The target is an RNA polymerase sigma factor of the sigma-70 family from Clostridium, possibly just one domain of it.

Target sequence: MSIGTKVLRFYNLSKYRADESINEKINKTEFIELIEANKLPLYRLAKGIVKNEHDIQDAVNESILKAFENLGKLKNRECFKPWLMRILVNECYALLKRQKKVKLEENMTIYDLYYEENNQHELMDEIDKLELEFRTVLILFYYEDMSIKSISEVLNISQGTIKSRLSRAKAKLKVILDESEGGV

Starting minibinder: MDELEEAFKDKLREMGGFSEDLIDRLAKAAMKEVAEADPGKTPEEAAEEFYQFIKKVFSLVSR

Here is the predicted structure of the unmutated complex.
Amino acid sequence: MSIGTKVLRFYNLSKYRADESINEKINKTEFIELIEANKLPLYRLAKGIVKNEHDIQDAVNESILKAFENLGKLKNRECFKPWLMRILVNECYALLKRQKKVKLEENMTIYDLYYEENNQHELMDEIDKLELEFRTVLILFYYEDMSIKSISEVLNISQGTIKSRLSRAKAKLKVILDESEGGV
Amino acid sequence: MDELEEAFKDKLREMGGFSEDLIDRLAKAAMKEVAEADPGKTPEEAAEEFYQFIKKVFSLVSR
């Protein structure tokens, strides 16, 4: 092995490791930027699944922590948003399961969950009137502008099911919107 | 390390907006960051840097 070959391998190894470090691990500065770009999307999705502000904040914060802890599992940086949204959905569903179990045991807490209803003018308010499965796909499709493929990855549901839910969700939302506009 | 972890939890409690479970999780993450910190940083410096990171990414959107 010639000296020139050793220098080229060393240079490429050094440069390659620097690139691998950047590509394999999103550094803290990059993570901050990615989270800042996705905080509102995270909040919006969480609000569509869980109702009270403390639960929304808990789900968002827990999702951010899990994303940070698991950055090494992200294979493609372009997938950060759908990957983060999947973590959030899982956290929101975990919160709902815990609250349902606790509230069924105490009973009175269920009323607190249905206590908050005020905003009827924004599209999110109309989406909130739908069953959870329809709310989730509408938020991801309309607000987050996600493809069916990405929504399928976020929700871990087949693309066929997503298409079907989205079609049904749009129809239901149209009925709600027509009623809200006060058609005589 | 235990002393640093408990001090870190207290800072998170003062910040507000975290459940005790999340505080425990964040403090454990901070101690991993301290353990993996560059050799030129004290544990206290590494913990403070991570606390500032937490403030940036976990500060609530109030909207």

All structures and binding effects here were predicted rather than measured, and they may be mistaken.

The first round changed the binder's tail: S to V at position 62 and R to P at position 63. S62 had no stable contact, and R63 only grazed the target's L40 and Y43. The pair ranked higher and became the working design. P63 rested against Y43, while V62 brushed the target's E53 and Q57. A proline ring may suit an aromatic surface, but the two effects could not be separated.

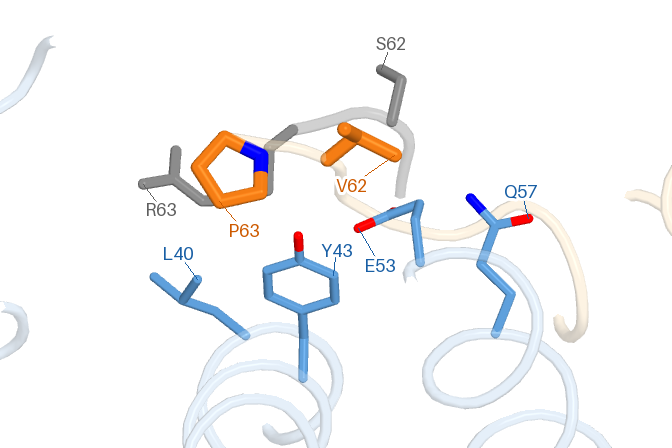
S to V at position 62 and R to P at position 63 near target L40, Y43, E53 and Q57, with old side chains gray, new ones orange and target residues blue. Each close-up shows one of several predicted models, with close polar atoms joined by dashes; some don't hold up in repeat predictions, and the text doesn't count them.

Round two made two mutations in helix 3, K to Y at position 56 and F to L at position 58. K56 had leaned on the target's I32, and F58 on its N61, I64 and L65. The result was a large predicted loss, with no reliable binding arrangement. Leucine may have underfilled the space of the phenyl ring, though the tyrosine could also have been responsible.

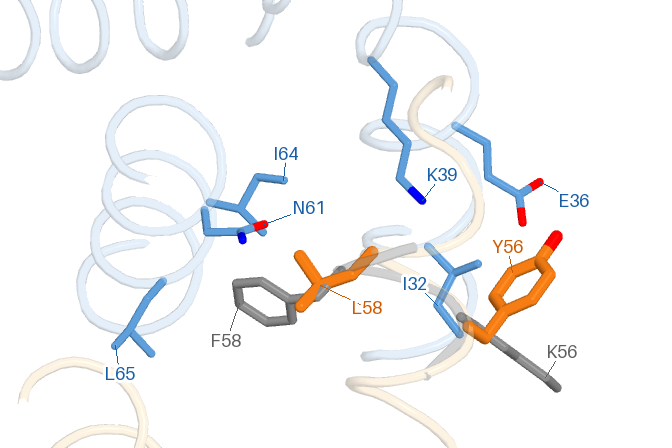
K to Y at position 56 and F to L at position 58, overlaid on the earlier pose, with target I32, N61, I64 and L65.

Round three combined A to L at position 29, F to W at position 53 and L to A at position 60. A29, in helix 2, had no lasting contact. F53, in helix 3, lay against the target's K28, F31, I32 and F68, and L60 in the tail skimmed its K39, V60 and N61. This set was expected to enhance affinity and was carried forward. L29 reached F68, which the binder's F50 stopped touching, and W53 kept the old contacts while hydrogen bonding to the K28 backbone. The backbones of the binder's A60 and G17 formed hydrogen bonds with K39 and N61, respectively. Fuller nonpolar coverage and the new bonds could both have helped.

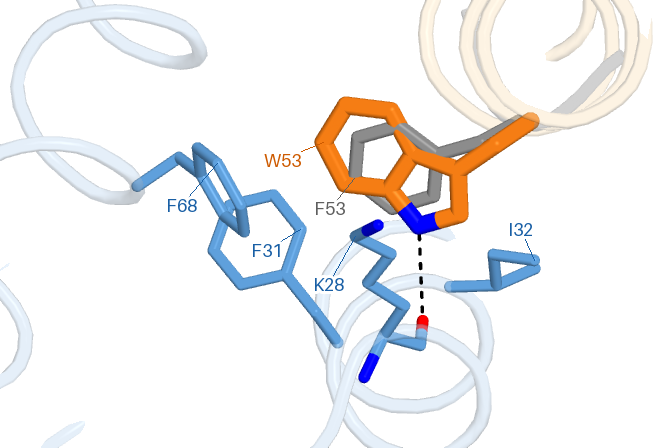
F to W at position 53, with target K28, F31, I32 and F68.

Round four tested F to I at position 18, a loop residue that had rested on the target's N61. The ranking hardly moved, and the mutation was not kept. I18 only brushed N61, suggesting that the ring's contact contributed little.

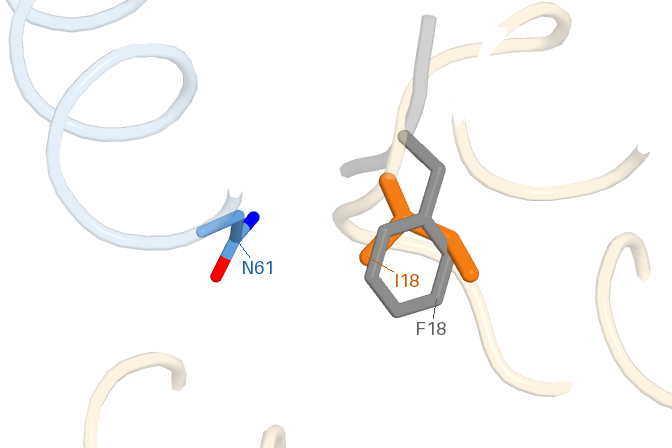
F to I at position 18, with target N61.

In round five came G to N at position 17, R to W at position 25 and W to E at position 53. G17 had bonded to the target's N61. R25, in helix 2, had formed salt bridges with its E62 and E69 while lying across L65, and W53 had covered the patch around F31 and F68. The variant ranked far lower and yielded no dependable model of the complex. Removing a charge partner for the glutamates and putting a carboxylate against nonpolar residues were both plausible causes.

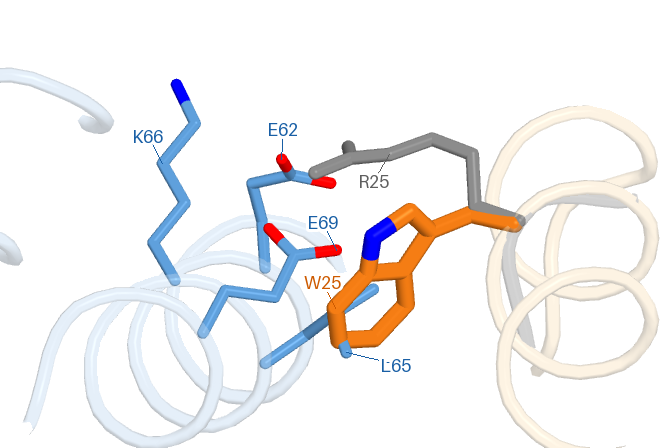
R to W at position 25, overlaid on the earlier pose, with target E62, L65, K66 and E69.

Round six made V to A at position 61, where the valine had touched the target's K39 and V60. Predicted binding was essentially unchanged, so the valine stayed. A61 merely grazed the target's Q57, implying that this tail position carried little weight.

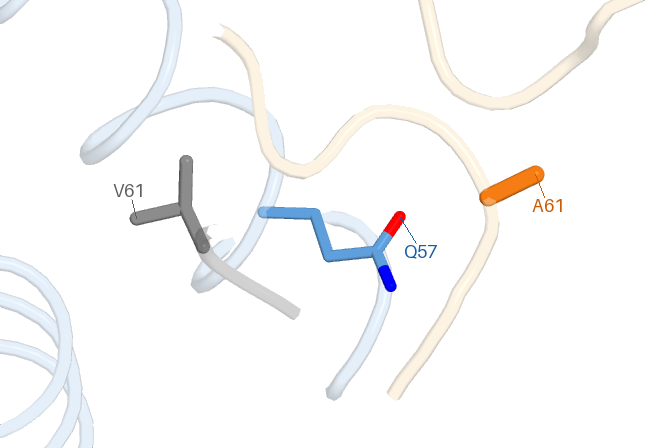
V to A at position 61, with the old binder overlaid on the new pose, near target Q57.

Round seven paired R to Q at position 25 with F to E at position 50. R25 had bridged the target's E62 and E69, and F50, in helix 3, had lain along its K28. Together they were predicted to diminish binding and were dropped. Q25 kept L65 and hydrogen bonded to E62, but a neutral amide could not form salt bridges. E50 paired with K28 while the binder's E33 lost that partner, so one salt bridge apparently just replaced another.

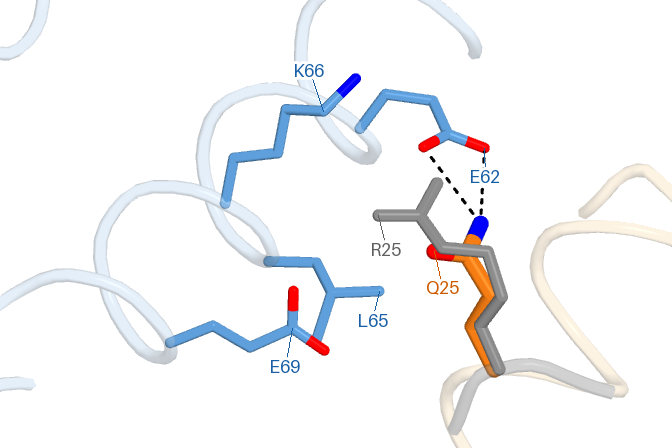
R to Q at position 25, with target E62, L65, K66 and E69.

Round eight tried R to H at position 25, again at the target's glutamates, with P to E at position 63, where proline had met its Y43. This ranked lower and was set aside. H25 touched L65 and hydrogen bonded to E69, and E63 found no stable partner. Histidine, shorter and mostly uncharged, was probably a poor substitute for arginine, although the tail may have shared the blame.

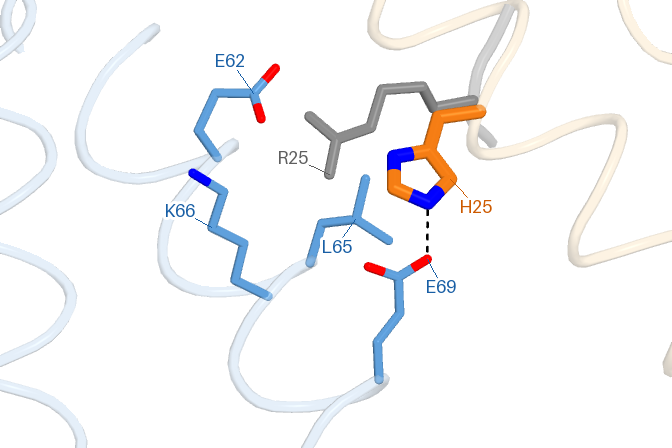
R to H at position 25, with target E62, L65, K66 and E69.

Round nine brought E to D at position 33, W to F at position 53 and F to M at position 58. E33, in helix 2, had paired with the target's K28, W53 had bonded to that residue's backbone beside F31, I32 and F68, and F58 had covered N61, I64 and L65. The combination was expected to reduce affinity and was not adopted. D33 kept the salt bridge, and F53 and M58 touched the same neighbors as before. The hydrogen bonds from binder positions 53 and 17 disappeared, while S59 gained one to the target's K39. These shifts singled out no one mutation.

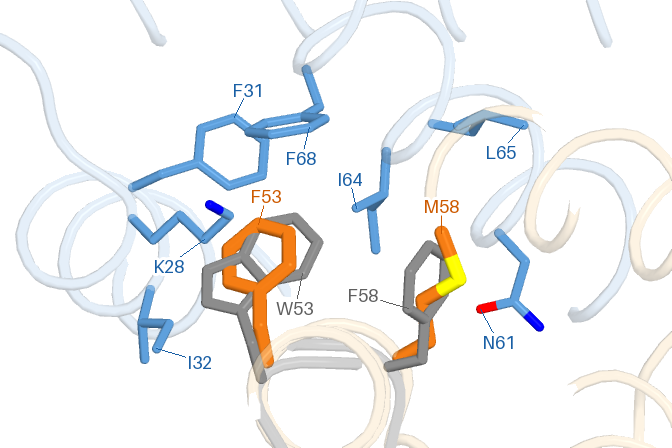
W to F at position 53 and F to M at position 58, with target K28, F31, I32, N61, I64, L65 and F68.

Round ten returned to the loop residue against the target's N61, with F to Y at position 18. It gave a predicted loss, and phenylalanine remained. Y18 scarcely reached N61, and the binder's G17 lost its hydrogen bond there. The added hydroxyl may have unsettled the loop, but the contacts offered no firm explanation.

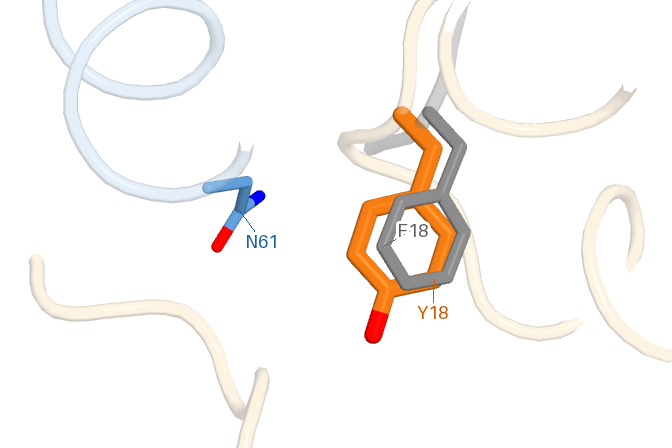
F to Y at position 18, with target N61.

Round eleven made K to L at position 56, beside the target's I32, and F to N at position 58, over its N61, I64 and L65. The variant ranked far below the working design, and no trustworthy pose emerged. A small polar amide seemed ill suited to the nonpolar I64 and L65. As in round two, however, both positions changed at once.

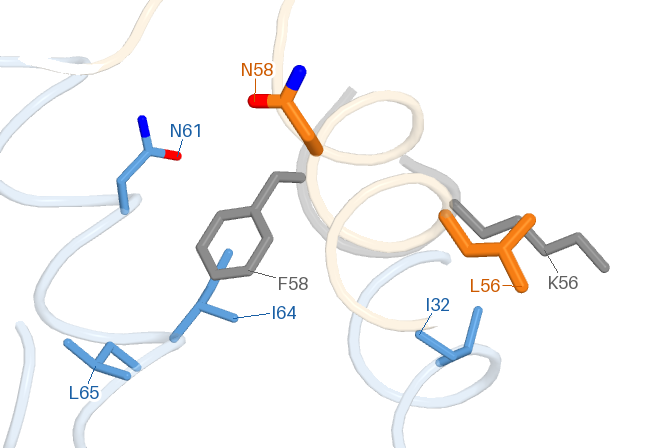
K to L at position 56 and F to N at position 58, with target I32, N61, I64 and L65.

Round twelve tested L to M at position 22, in helix 2, where leucine had contacted the target's N61 and L65. This was predicted to boost binding and entered the working design. M22 kept those contacts and also reached E62, perhaps because its longer, unbranched chain followed the surface better. Elsewhere, the binder's S59 gained a hydrogen bond to K39, its E33 settled against K28, and its F18 eased away from N61.

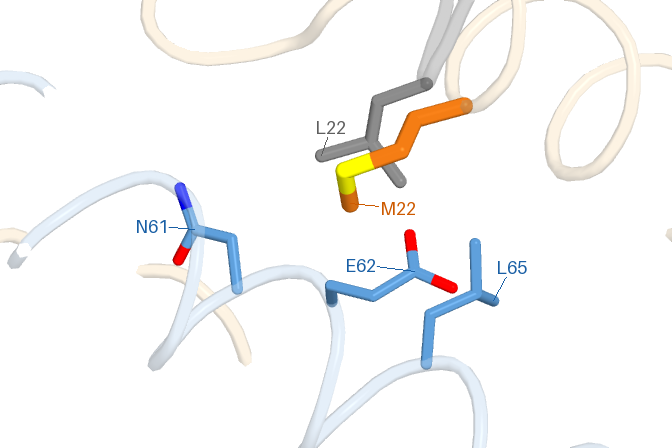
L to M at position 22, with target N61, E62 and L65.

In round thirteen the mutation was V to L at position 57, a helix 3 residue nestled against the target's F31, I32 and I35. It ranked about level and was not kept. L57 added contact with I64 and a backbone hydrogen bond to K39. The patch apparently accepted either aliphatic side chain without rewarding the extra contacts.

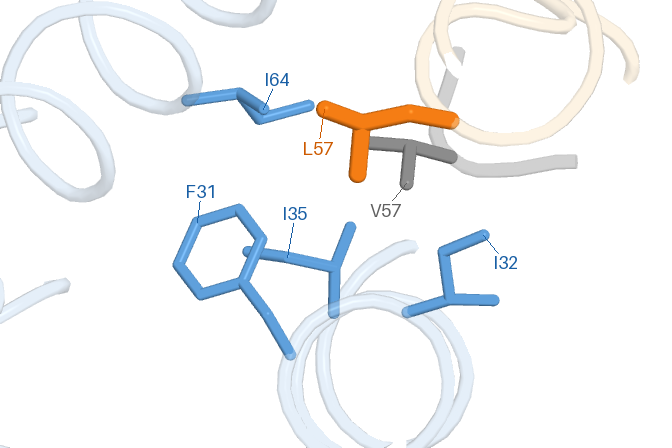
V to L at position 57, with target F31, I32, I35 and I64.

Round fourteen joined F to T at position 18 with E to K at position 33. F18 by then only skimmed the target's N61, whereas E33 lay against its K28 in a salt bridge. A large predicted loss ruled the pair out. T18 still skimmed N61, but K33 rested on F68 instead of K28, and the binder's F50 lost K28 too. Reversing the charge beside a lysine was the likelier cause, though it was not tested alone.

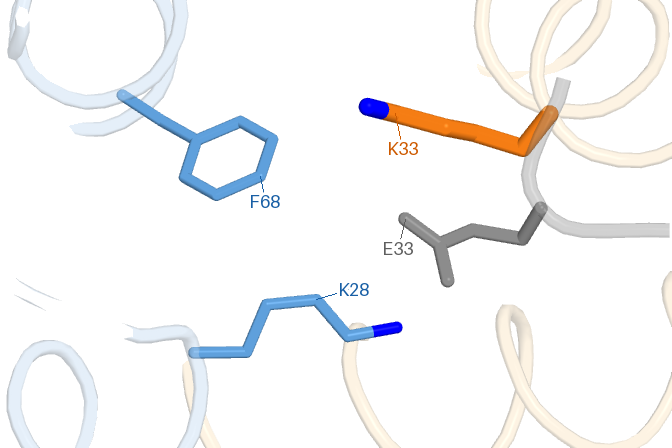
E to K at position 33, with target K28 and F68.

Round fifteen made V to S at position 61, where valine now touched the target's K39 and Y43. Expected affinity stayed about the same, and the working design stood. S61 had no persistent contact, and the binder's S59 lost its bond to K39, again suggesting that these tail interactions mattered little.

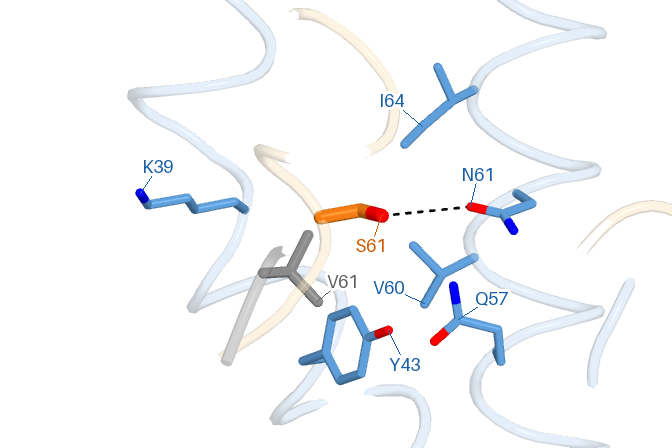
V to S at position 61, with target K39, Y43, Q57, V60, N61 and I64.

Round sixteen tried F to K at position 18 and A to L at position 60. F18 had grazed the target's N61, and A60 no longer held a stable contact. There was no clear predicted change, and neither was retained. K18 made no lasting contact, L60 met the target's Q57, and the binder's G17 lost its bond to N61. Unless the effects canceled, none of these was essential, which also weakened that bond as an explanation for round ten.

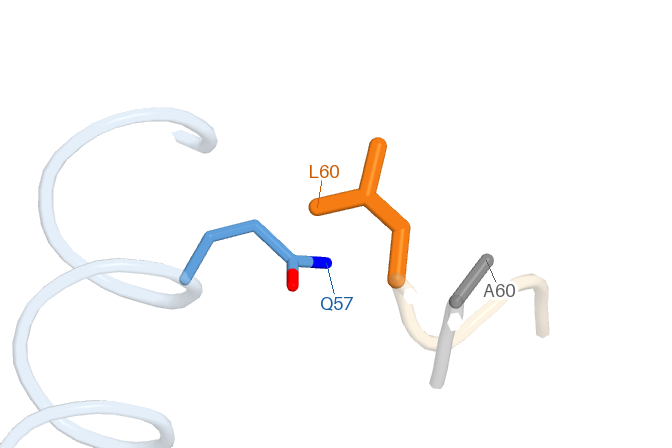
A to L at position 60, with target Q57.

Round seventeen isolated W to F at position 53, where tryptophan had covered the target's K28, F31, I32 and F68 and bonded to the K28 backbone. The two ranked alike, so W53 stayed. F53 covered the same residues without the hydrogen bond, and the binder's F50 regained F68. Aromatic coverage therefore seemed to matter more than the bond, hinting that other mutations drove the outcomes of rounds three and nine.

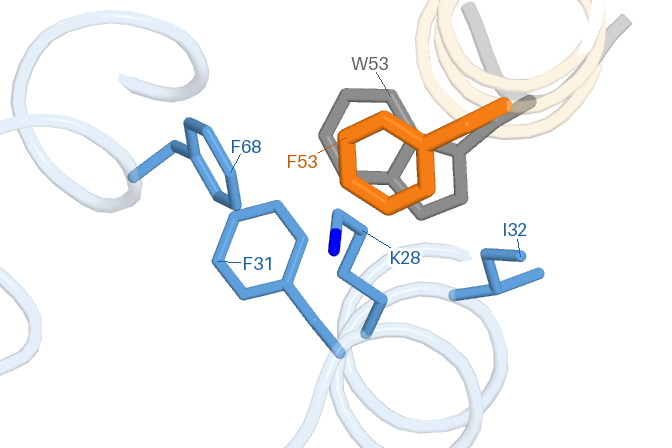
W to F at position 53, with target K28, F31, I32 and F68.

Round eighteen combined R to S at position 25, E to H at position 33 and F to Y at position 50. R25 had engaged the target's E62, L65 and E69, while E33 and F50 had both met its K28. The set was expected to reduce affinity sharply and was discarded. S25 and H33 only brushed L65 and F68, respectively, while Y50 stayed on K28. Losing the salt bridges at both sites probably accounted for much of the drop.

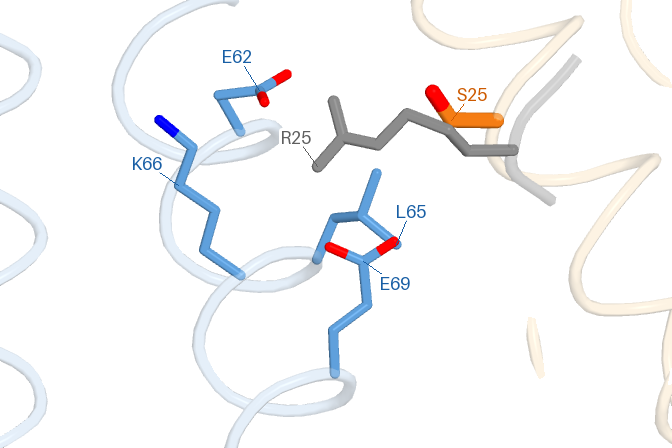
R to S at position 25, with target E62, L65, K66 and E69.

The best design was the one from round twelve, which ranked far higher than the start and had a confidently predicted interface. It carried M22, L29, W53, A60, V62 and P63.

Final sequence: MDELEEAFKDKLREMGGFSEDMIDRLAKLAMKEVAEADPGKTPEEAAEEFYQWIKKVFSAVVP

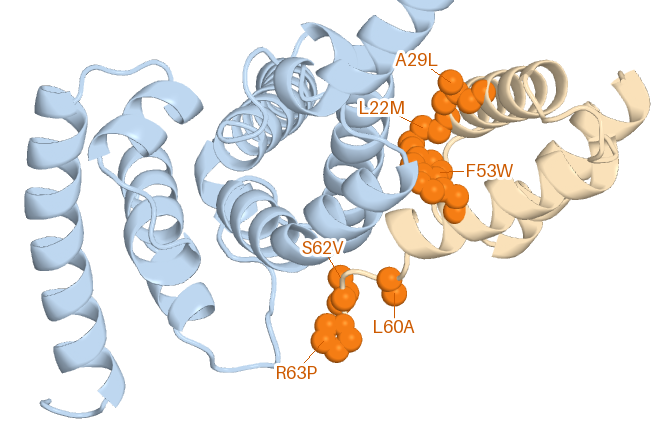
The final complex, with the target pale blue, the binder pale orange and side chains that differ from the start as orange spheres.

For this target, the predictions favored a nonpolar center flanked by complementary charges. On helix 3, that meant W or F at position 53 against the target's F31, I32 and F68, V or L at 57 beside I35, and F at 58 over I64 and L65. On helix 2, they favored M at 22 across the target's N61, E62 and L65, and possibly L at 29 against F68. The preferred charges were arginine at binder position 25, facing E62 and E69, and glutamate at 33, facing K28.

Every variant that replaced R25 or F58, or removed the negative charge at 33, ranked lower, as did the one with a charge at 53. Such changes looked best avoided, though each came with other mutations. Binder position 61 tolerated smaller residues, and position 18 accepted isoleucine but not tyrosine. Contacts added at position 57 or 60 brought no predicted gain.